The target was the winged helix-turn-helix domain-containing protein from Desulfonema limicola.

Target sequence: MKVLRKTRKELIKKASALVKEQKESLKAIKAQLEQGAKTVPEVSEAAGMPADQVLWFMSAMKKYGEIIEAGKDGSFYRYALAGGGSEK

Starting nanobody, numbered sequentially along the chain: QVQLVETGGGLVQAGGSLRLSCAASGRTISDLNIAWFRQAPGTEREFVALITFRGRTEYADSVKGRFVISRDNDKNMAYLQMNSLKSEDTAIYYCGAARHLPVNGRLEPEDVDYWGQGTQVTVSS

The predicted pose of the binder on its target:
């Protein structure tokens, strides 16, 4: 009984920490996009995050309508914040 | 979680050199940005050098040309080679790791997610 309850408590703590880290990564990406539309490689360099992580987060952000495609730069799309983020 | 431990500090004559090491454990540093900060008595912790996860480097103007930051992801280590040391370089040196960089590109102590305990560097004339 106590062992199962302690293990469940530790799993909840790990899940909460993962959610916090994901929120912080999303915040960092959003902060970079507030400076203007950027490609995945540009966000990766500016935010100091590996491009595969940036792509994963930005694909999710696009799926949920938080960012939009705002043109193309060579073979990469530029992304901008949706709603109020359509600045030149 | 990552734990950072600095080594290599000590007493050195002006004009001399030291190499600081930052050993990481708990996770790889390959996706982290590594920085060195320093703090002299009565001052705030100030930026010294940054190496991003991709290997791009930046330096404070006061150390540019004299200090070289590097990383070895295979050994989970970062280094600060300090040359042409001056008495003004006397400080506790801290290794830090950041998961993200700030918008303005200027890393502040508040942007650092993990800190080492620090190593004393004393430069005598």

All structures were computed rather than measured, so every effect on binding is a prediction.

## Round 1: F53M

With F53M, in CDR2, the nanobody was predicted to bind worse than the starting design. Like Phe53, methionine lay against the target's Gly48–Met49–Pro50 loop, but the binder's Asp31 lost its hydrogen bond to target Gln53. A flexible side chain may have braced this region less well than the ring. The starting design remained the incumbent.

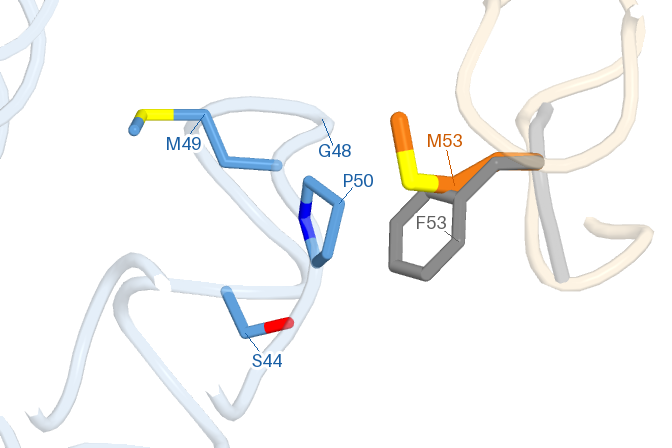
F53M beside target Ser44, Gly48, Met49 and Pro50, with the old side chain in gray, the new one in orange and target residues in blue. Here and below, any dashes link polar atoms that lie close in one sampled model; a bond that most other predictions lack is treated as absent in the text.

## Round 2: R99S

The predicted effect of R99S, in CDR3, was strongly negative. Arg99 had formed a salt bridge with target Glu24, whereas the serine variant could not be placed reliably on the target. Serine is short and uncharged, so the result suggested that this charge pair helped anchor CDR3. The edit was discarded.

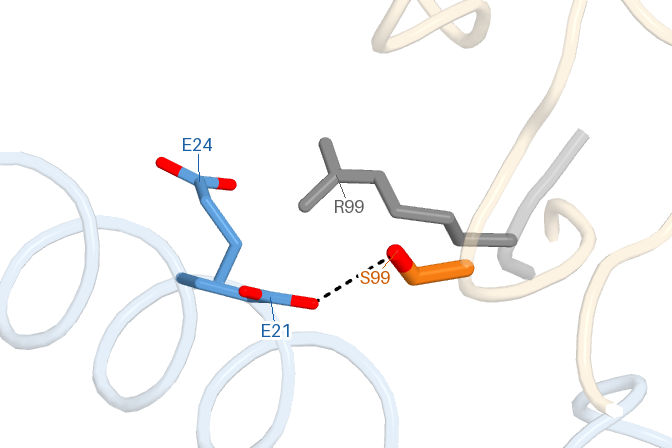
R99S with target Glu21 and Glu24.

## Round 3: R54N

R54N, in CDR2, was expected to give a stronger binder and became the incumbent. The salt bridge from Arg54 to target Glu45 gave way to a hydrogen bond from Asn54 to the same residue. Because the binder's Arg56 already paired with Glu45, a compact neutral donor may have suited the site better than another long cation.

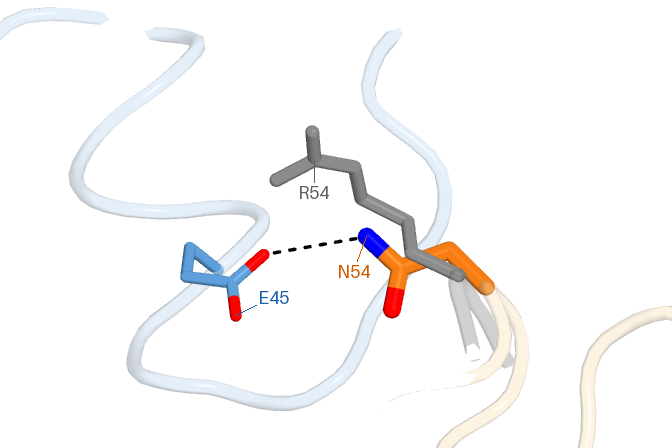
R54N with target Glu45.

## Round 4: I34M

I34M, in CDR1, left predicted binding essentially unchanged and was not adopted. Neither isoleucine nor methionine made lasting contact with the target. This position usually faces the nanobody's core, where one hydrophobic residue could plausibly stand in for another.

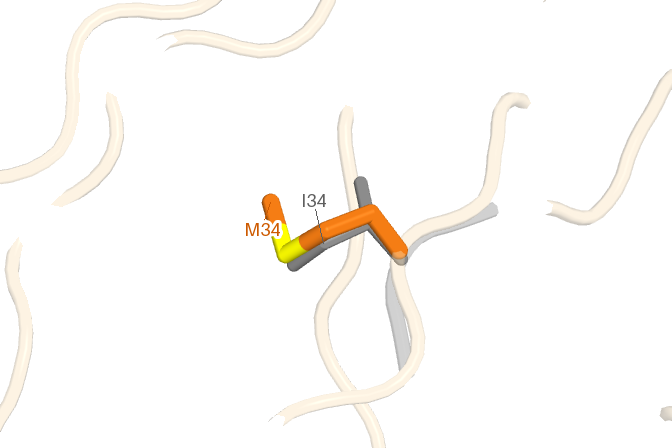
I34M, with no target residue near enough to be drawn.

## Round 5: T28S

The predicted effect of T28S, also in CDR1, was neutral, and the incumbent stood. The edit removed a methyl group while keeping the hydroxyl, and neither side chain engaged the target consistently.

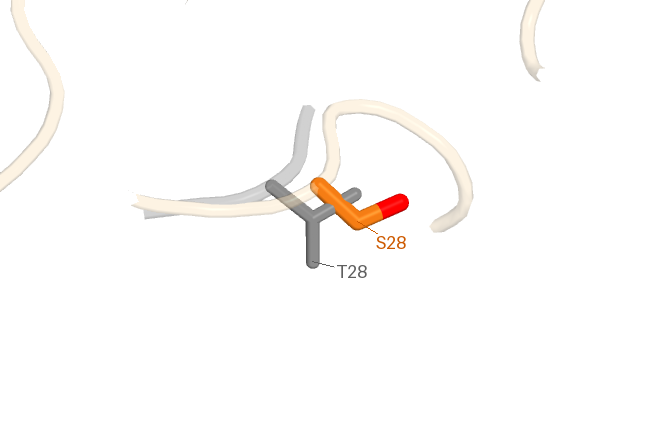
T28S, with no target residue within drawing range.

## Round 6: D31L

D31L, in CDR1, was expected to hurt binding. Asp31 had rested against target Pro50 and hydrogen-bonded to target Gln53. Leucine preserved the proline contact, but its hydrocarbon side chain could not accept a hydrogen bond, and the extra nonpolar surface apparently did not compensate. Aspartate was retained.

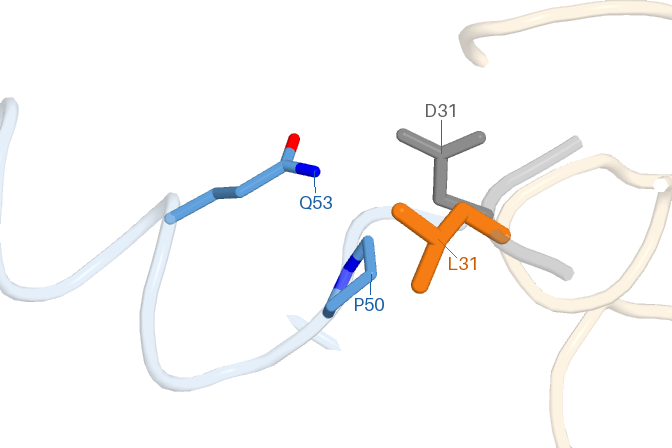
D31L with target Pro50 and Gln53.

## Round 7: N33Y

The CDR1 variant N33Y was predicted to bind far more weakly and was rejected. Asn33 had sat against target Gly48 and hydrogen-bonded to its backbone; with tyrosine, no dependable binding arrangement emerged. Glycine lets a partner come close to the main chain, and a bulky ring probably could not fit where the small amide had.

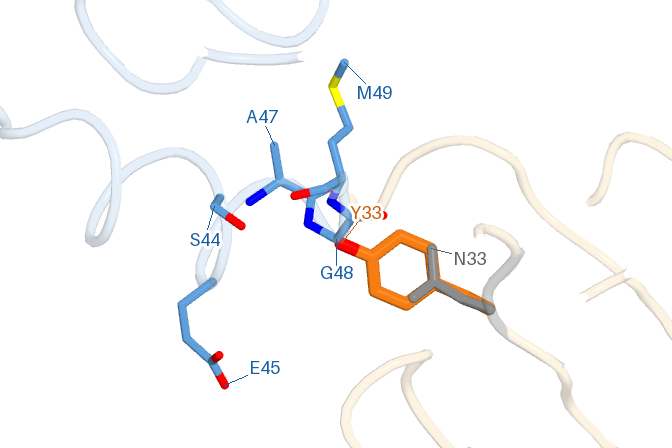
N33Y, laid onto the earlier design's pose, with target Ser44, Glu45, Ala47, Gly48 and Met49.

## Round 8: R27P, F53G, R99Q, L101I

Together, R27P, F53G, R99Q and L101I were expected to make a much weaker binder, and none was kept. The variant's position on the target was uncertain. In the incumbent, Arg27 had grazed target Glu21, Phe53 had covered the Gly48 loop, and Arg99 had touched Glu21 while pairing with Glu24. Leu101 had lain against target Ala47 and Gly48, with a main-chain hydrogen bond to Ala47. Losing the charge at position 99 echoed round 2, but no single edit could be blamed.

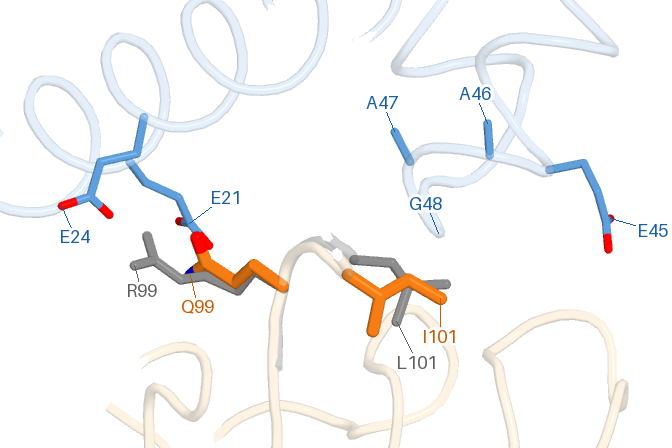
R99Q and L101I, laid onto the earlier design's pose, with target Glu21, Glu24 and Glu45 to Gly48.

## Round 9: T28S, I34M, N104T, D113N

The combination of T28S and I34M in CDR1 with N104T and D113N in CDR3 was predicted to bind more tightly, and all were carried into the new incumbent. Binder positions 28, 34 and 104 had no persistent target contact before or after. Asp113, however, had placed a negative charge near target Glu24, while the neutral Asn113 only brushed it. Relief of that repulsion was a plausible explanation, especially as T28S and I34M had each been neutral alone. Still, D113N was never separated from the other edits.

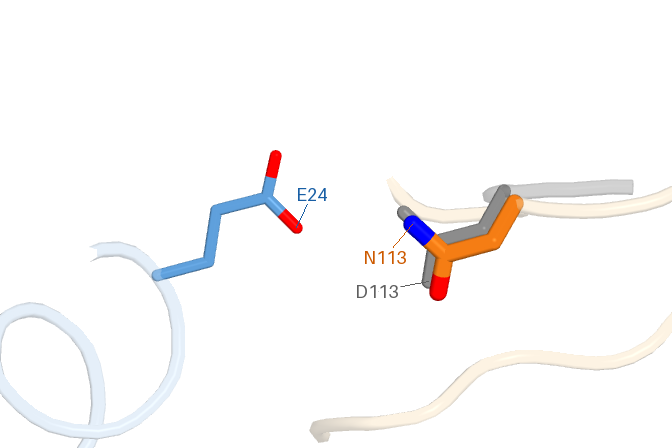
D113N with target Glu24.

## Round 10: Y114H

Y114H, in CDR3, made no appreciable difference to predicted binding. Tyr114 had only skimmed target Glu21, and histidine made no regular contact. The binder's Arg56 gained a hydrogen bond to the backbone of target Glu45, without evident benefit. Tyrosine stayed in the incumbent.

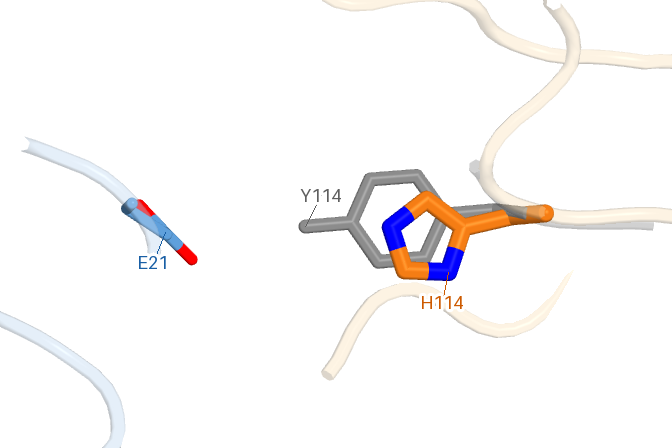
Y114H with target Glu21.

## Round 11: L101A

With L101A, in CDR3, the nanobody was predicted to bind much worse, so the edit was dropped. Leu101 had fitted against target Ala47 and Gly48 and shared a backbone hydrogen bond with Ala47, but the alanine variant had no well-defined placement. Alanine has the same backbone groups, which suggested that leucine's side chain supplied the packing needed to seat the loop there.

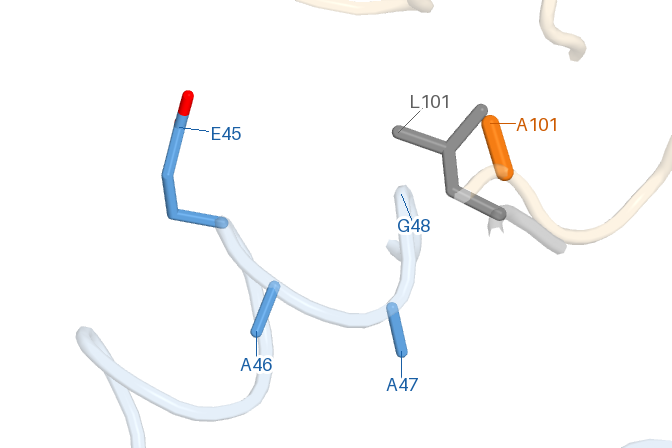
L101A with target Glu45, Ala46, Ala47 and Gly48.

## Round 12: F53D

F53D, in CDR2, had a large negative predicted effect and was rejected. Phe53 had covered target Gly48, Met49 and Pro50, whereas the aspartate variant could not be modeled on the target with confidence. A carboxylate is costly to strip of water, and this largely nonpolar loop offered no positive charge in return.

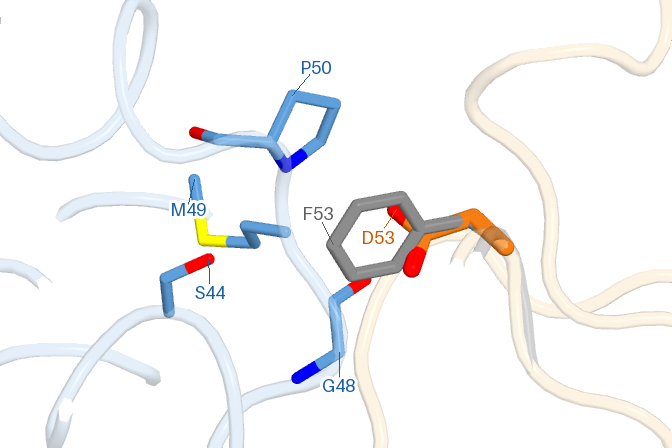
F53D, laid onto the earlier design's pose, with target Ser44, Gly48, Met49 and Pro50.

## Round 13: D31N, N54G, R99F, V103A

D31N, N54G, R99F and V103A were jointly expected to hurt binding severely, and the incumbent was unchanged. Asn31 kept the contact with target Pro50 but not the hydrogen bond to Gln53, and Gly54 lost the hydrogen bond to target Glu45. Phe99 still touched target Glu21 but could not form the salt bridges that Arg99 by then made with Glu21 and Glu24. Val103 had nestled against target Ala31, Gln32 and Gln35; alanine kept only the Ala31 packing and added a hydrogen bond from its backbone to Gln35. The polar losses probably added up, though their shares were unresolved.

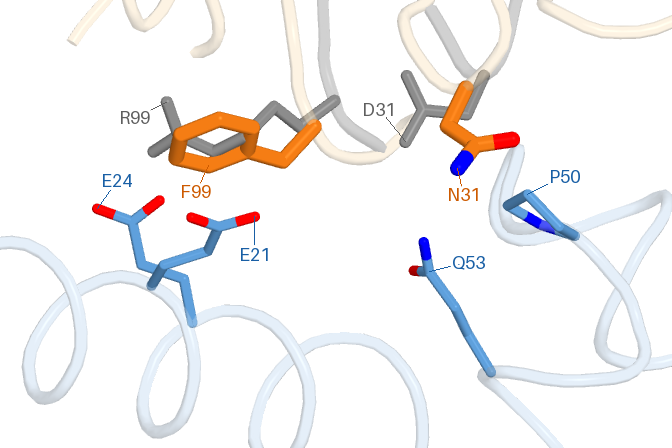
R99F and D31N with target Glu21, Glu24, Pro50 and Gln53.

## Round 14: R27S, F53Y, R56L, P102M

A much weaker binder was expected from R27S, F53Y, R56L and P102M combined, and the set was discarded. Ser27 and Leu56 gave up the arginine salt bridges to target Glu21 and Glu45, respectively. Tyr53 still covered the Gly48 loop and added hydrogen bonds to target Ser44 and the Met49 backbone. Pro102 had lightly touched target Gln32 and Ala46, whereas Met102 leaned on target Lys27 and Ala28 and hydrogen-bonded through its backbone to Gln32.

Elsewhere, the binder's Thr104 gained packing and a hydrogen bond with target Ala46. However, binder Asn54 and His100 lost their hydrogen bonds to target Glu45 and Ser25, and Val103 left target Ala31. The new contacts apparently did not offset those lost, although the responsible edit could not be identified.

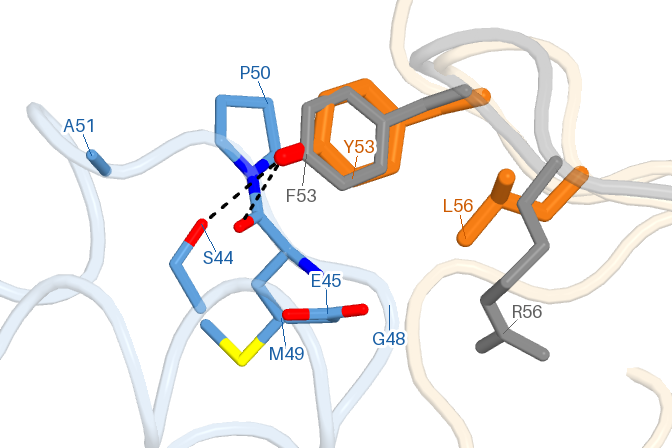
F53Y and R56L with target Ser44, Glu45 and Gly48 to Ala51.

## Round 15: F53V

The CDR2 variant F53V was predicted to bind about as well as the incumbent, which kept Phe53. Valine maintained contact with target Gly48, Met49 and Pro50, and the binder's Asn54 gained a hydrogen bond to target Ser44. An aromatic ring therefore seemed dispensable. Set beside methionine and aspartate, the result suggested a preference for nonpolar side chains of limited flexibility.

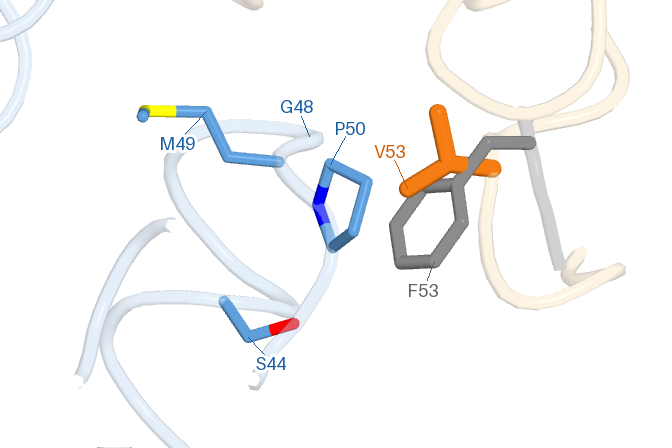
F53V with target Ser44, Gly48, Met49 and Pro50.

## Round 16: R27F, F53W, R56Q, L101R

For R27F, F53W, R56Q and L101R together, the predicted effect was sharply negative, and none was adopted. No credible arrangement of the complex was obtained. The edits removed the arginines that had paired with target Glu21 and Glu45, enlarged the ring over the Gly48 loop, and introduced a charge where leucine had met target Ala47 and Gly48. Any of these could have contributed.

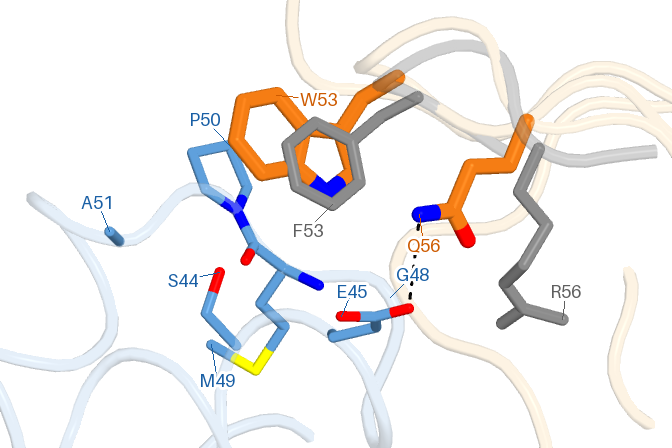
F53W and R56Q with target Ser44, Glu45 and Gly48 to Ala51.

## Round 17: H100G

H100G, in CDR3, was predicted to bind far more weakly, and histidine was retained. His100 had lain among target Glu24, Ser25, Ala28 and Met49 and hydrogen-bonded to Ser25, linking a helix of the target to its Gly48 loop. Glycine made only glancing contact with target Ala47 and Gly48. Removing the ring probably left a gap at the interface and may also have loosened CDR3.

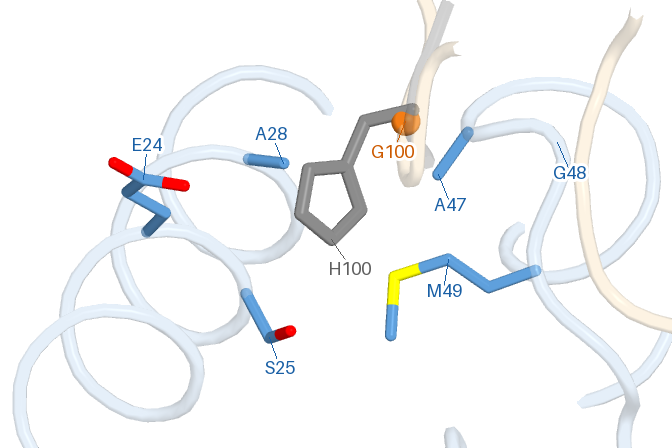
H100G with target Glu24, Ser25, Ala28, Ala47, Gly48 and Met49.

## Round 18: R27K, R56Y, L101E, V103I

The variant carrying R27K, R56Y, L101E and V103I was predicted to bind much worse and was not kept. Its placement was too uncertain to assign contacts. R27K and V103I were conservative changes at residues that had faced target Glu21 and the helix bearing Ala31, respectively. R56Y removed the charge that had paired with target Glu45, and L101E brought an acid to the nonpolar contact with target Ala47 and Gly48. These harsher edits were the likelier causes, but neither was tested alone.

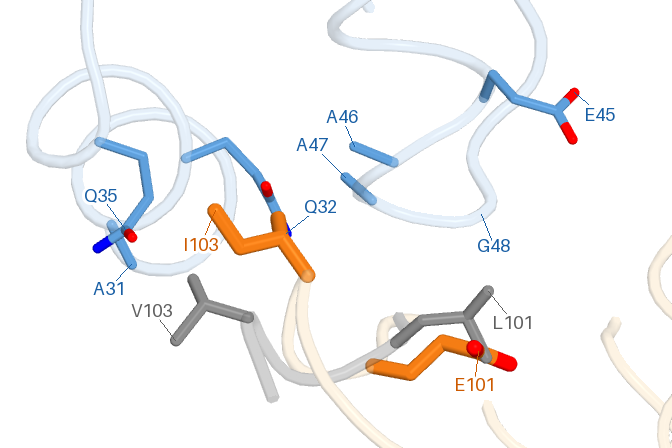
L101E and V103I, laid onto the earlier design's pose, with target Ala31, Gln32, Gln35 and Glu45 to Gly48.

## Final design and the target's preferences

The best design was the incumbent from round 9, carrying T28S, I34M, R54N, N104T and D113N. It was predicted to bind far better than the starting nanobody, with a confidently modeled interface.

Final sequence: QVQLVETGGGLVQAGGSLRLSCAASGRSISDLNMAWFRQAPGTEREFVALITFNGRTEYADSVKGRFVISRDNDKNMAYLQMNSLKSEDTAIYYCGAARHLPVTGRLEPEDVNYWGQGTQVTVSS

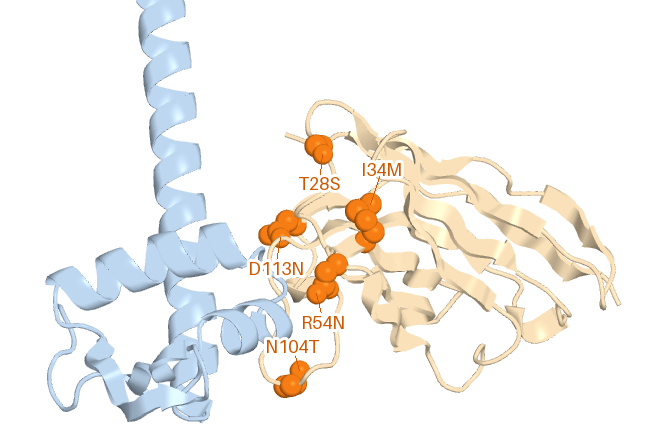
The whole final complex, with the target in pale blue, the binder in pale orange and side chains that differ from the start as orange spheres.

The predictions favored a binder that gripped the target's Ala47–Pro50 stretch and complemented the surrounding glutamates. The grip called for leucine's nonpolar bulk at binder position 101, a small hydrogen-bonding side chain such as Asn33, and a firm hydrophobe, phenylalanine or valine, at position 53. Binder Asp31 supplied an acceptor for target Gln53, and His100 provided both packing and a hydrogen bond around target Ser25. Val103 added contact near target Ala31, although it was never edited alone.

Among the charges, binder Arg99 opposite target Glu21 and Glu24 had the clearest support. Arg27 and Arg56 also formed salt bridges, but were changed only in combinations. More positive charge was not always preferred, since Asn54 outperformed arginine beside target Glu45.

The predictions argued against shrinking binder residues 99, 100 or 101, a bulky ring at 33, an acid or methionine at 53, and a nonpolar residue at 31. More tentatively, they disfavored a negative charge close to target Glu24.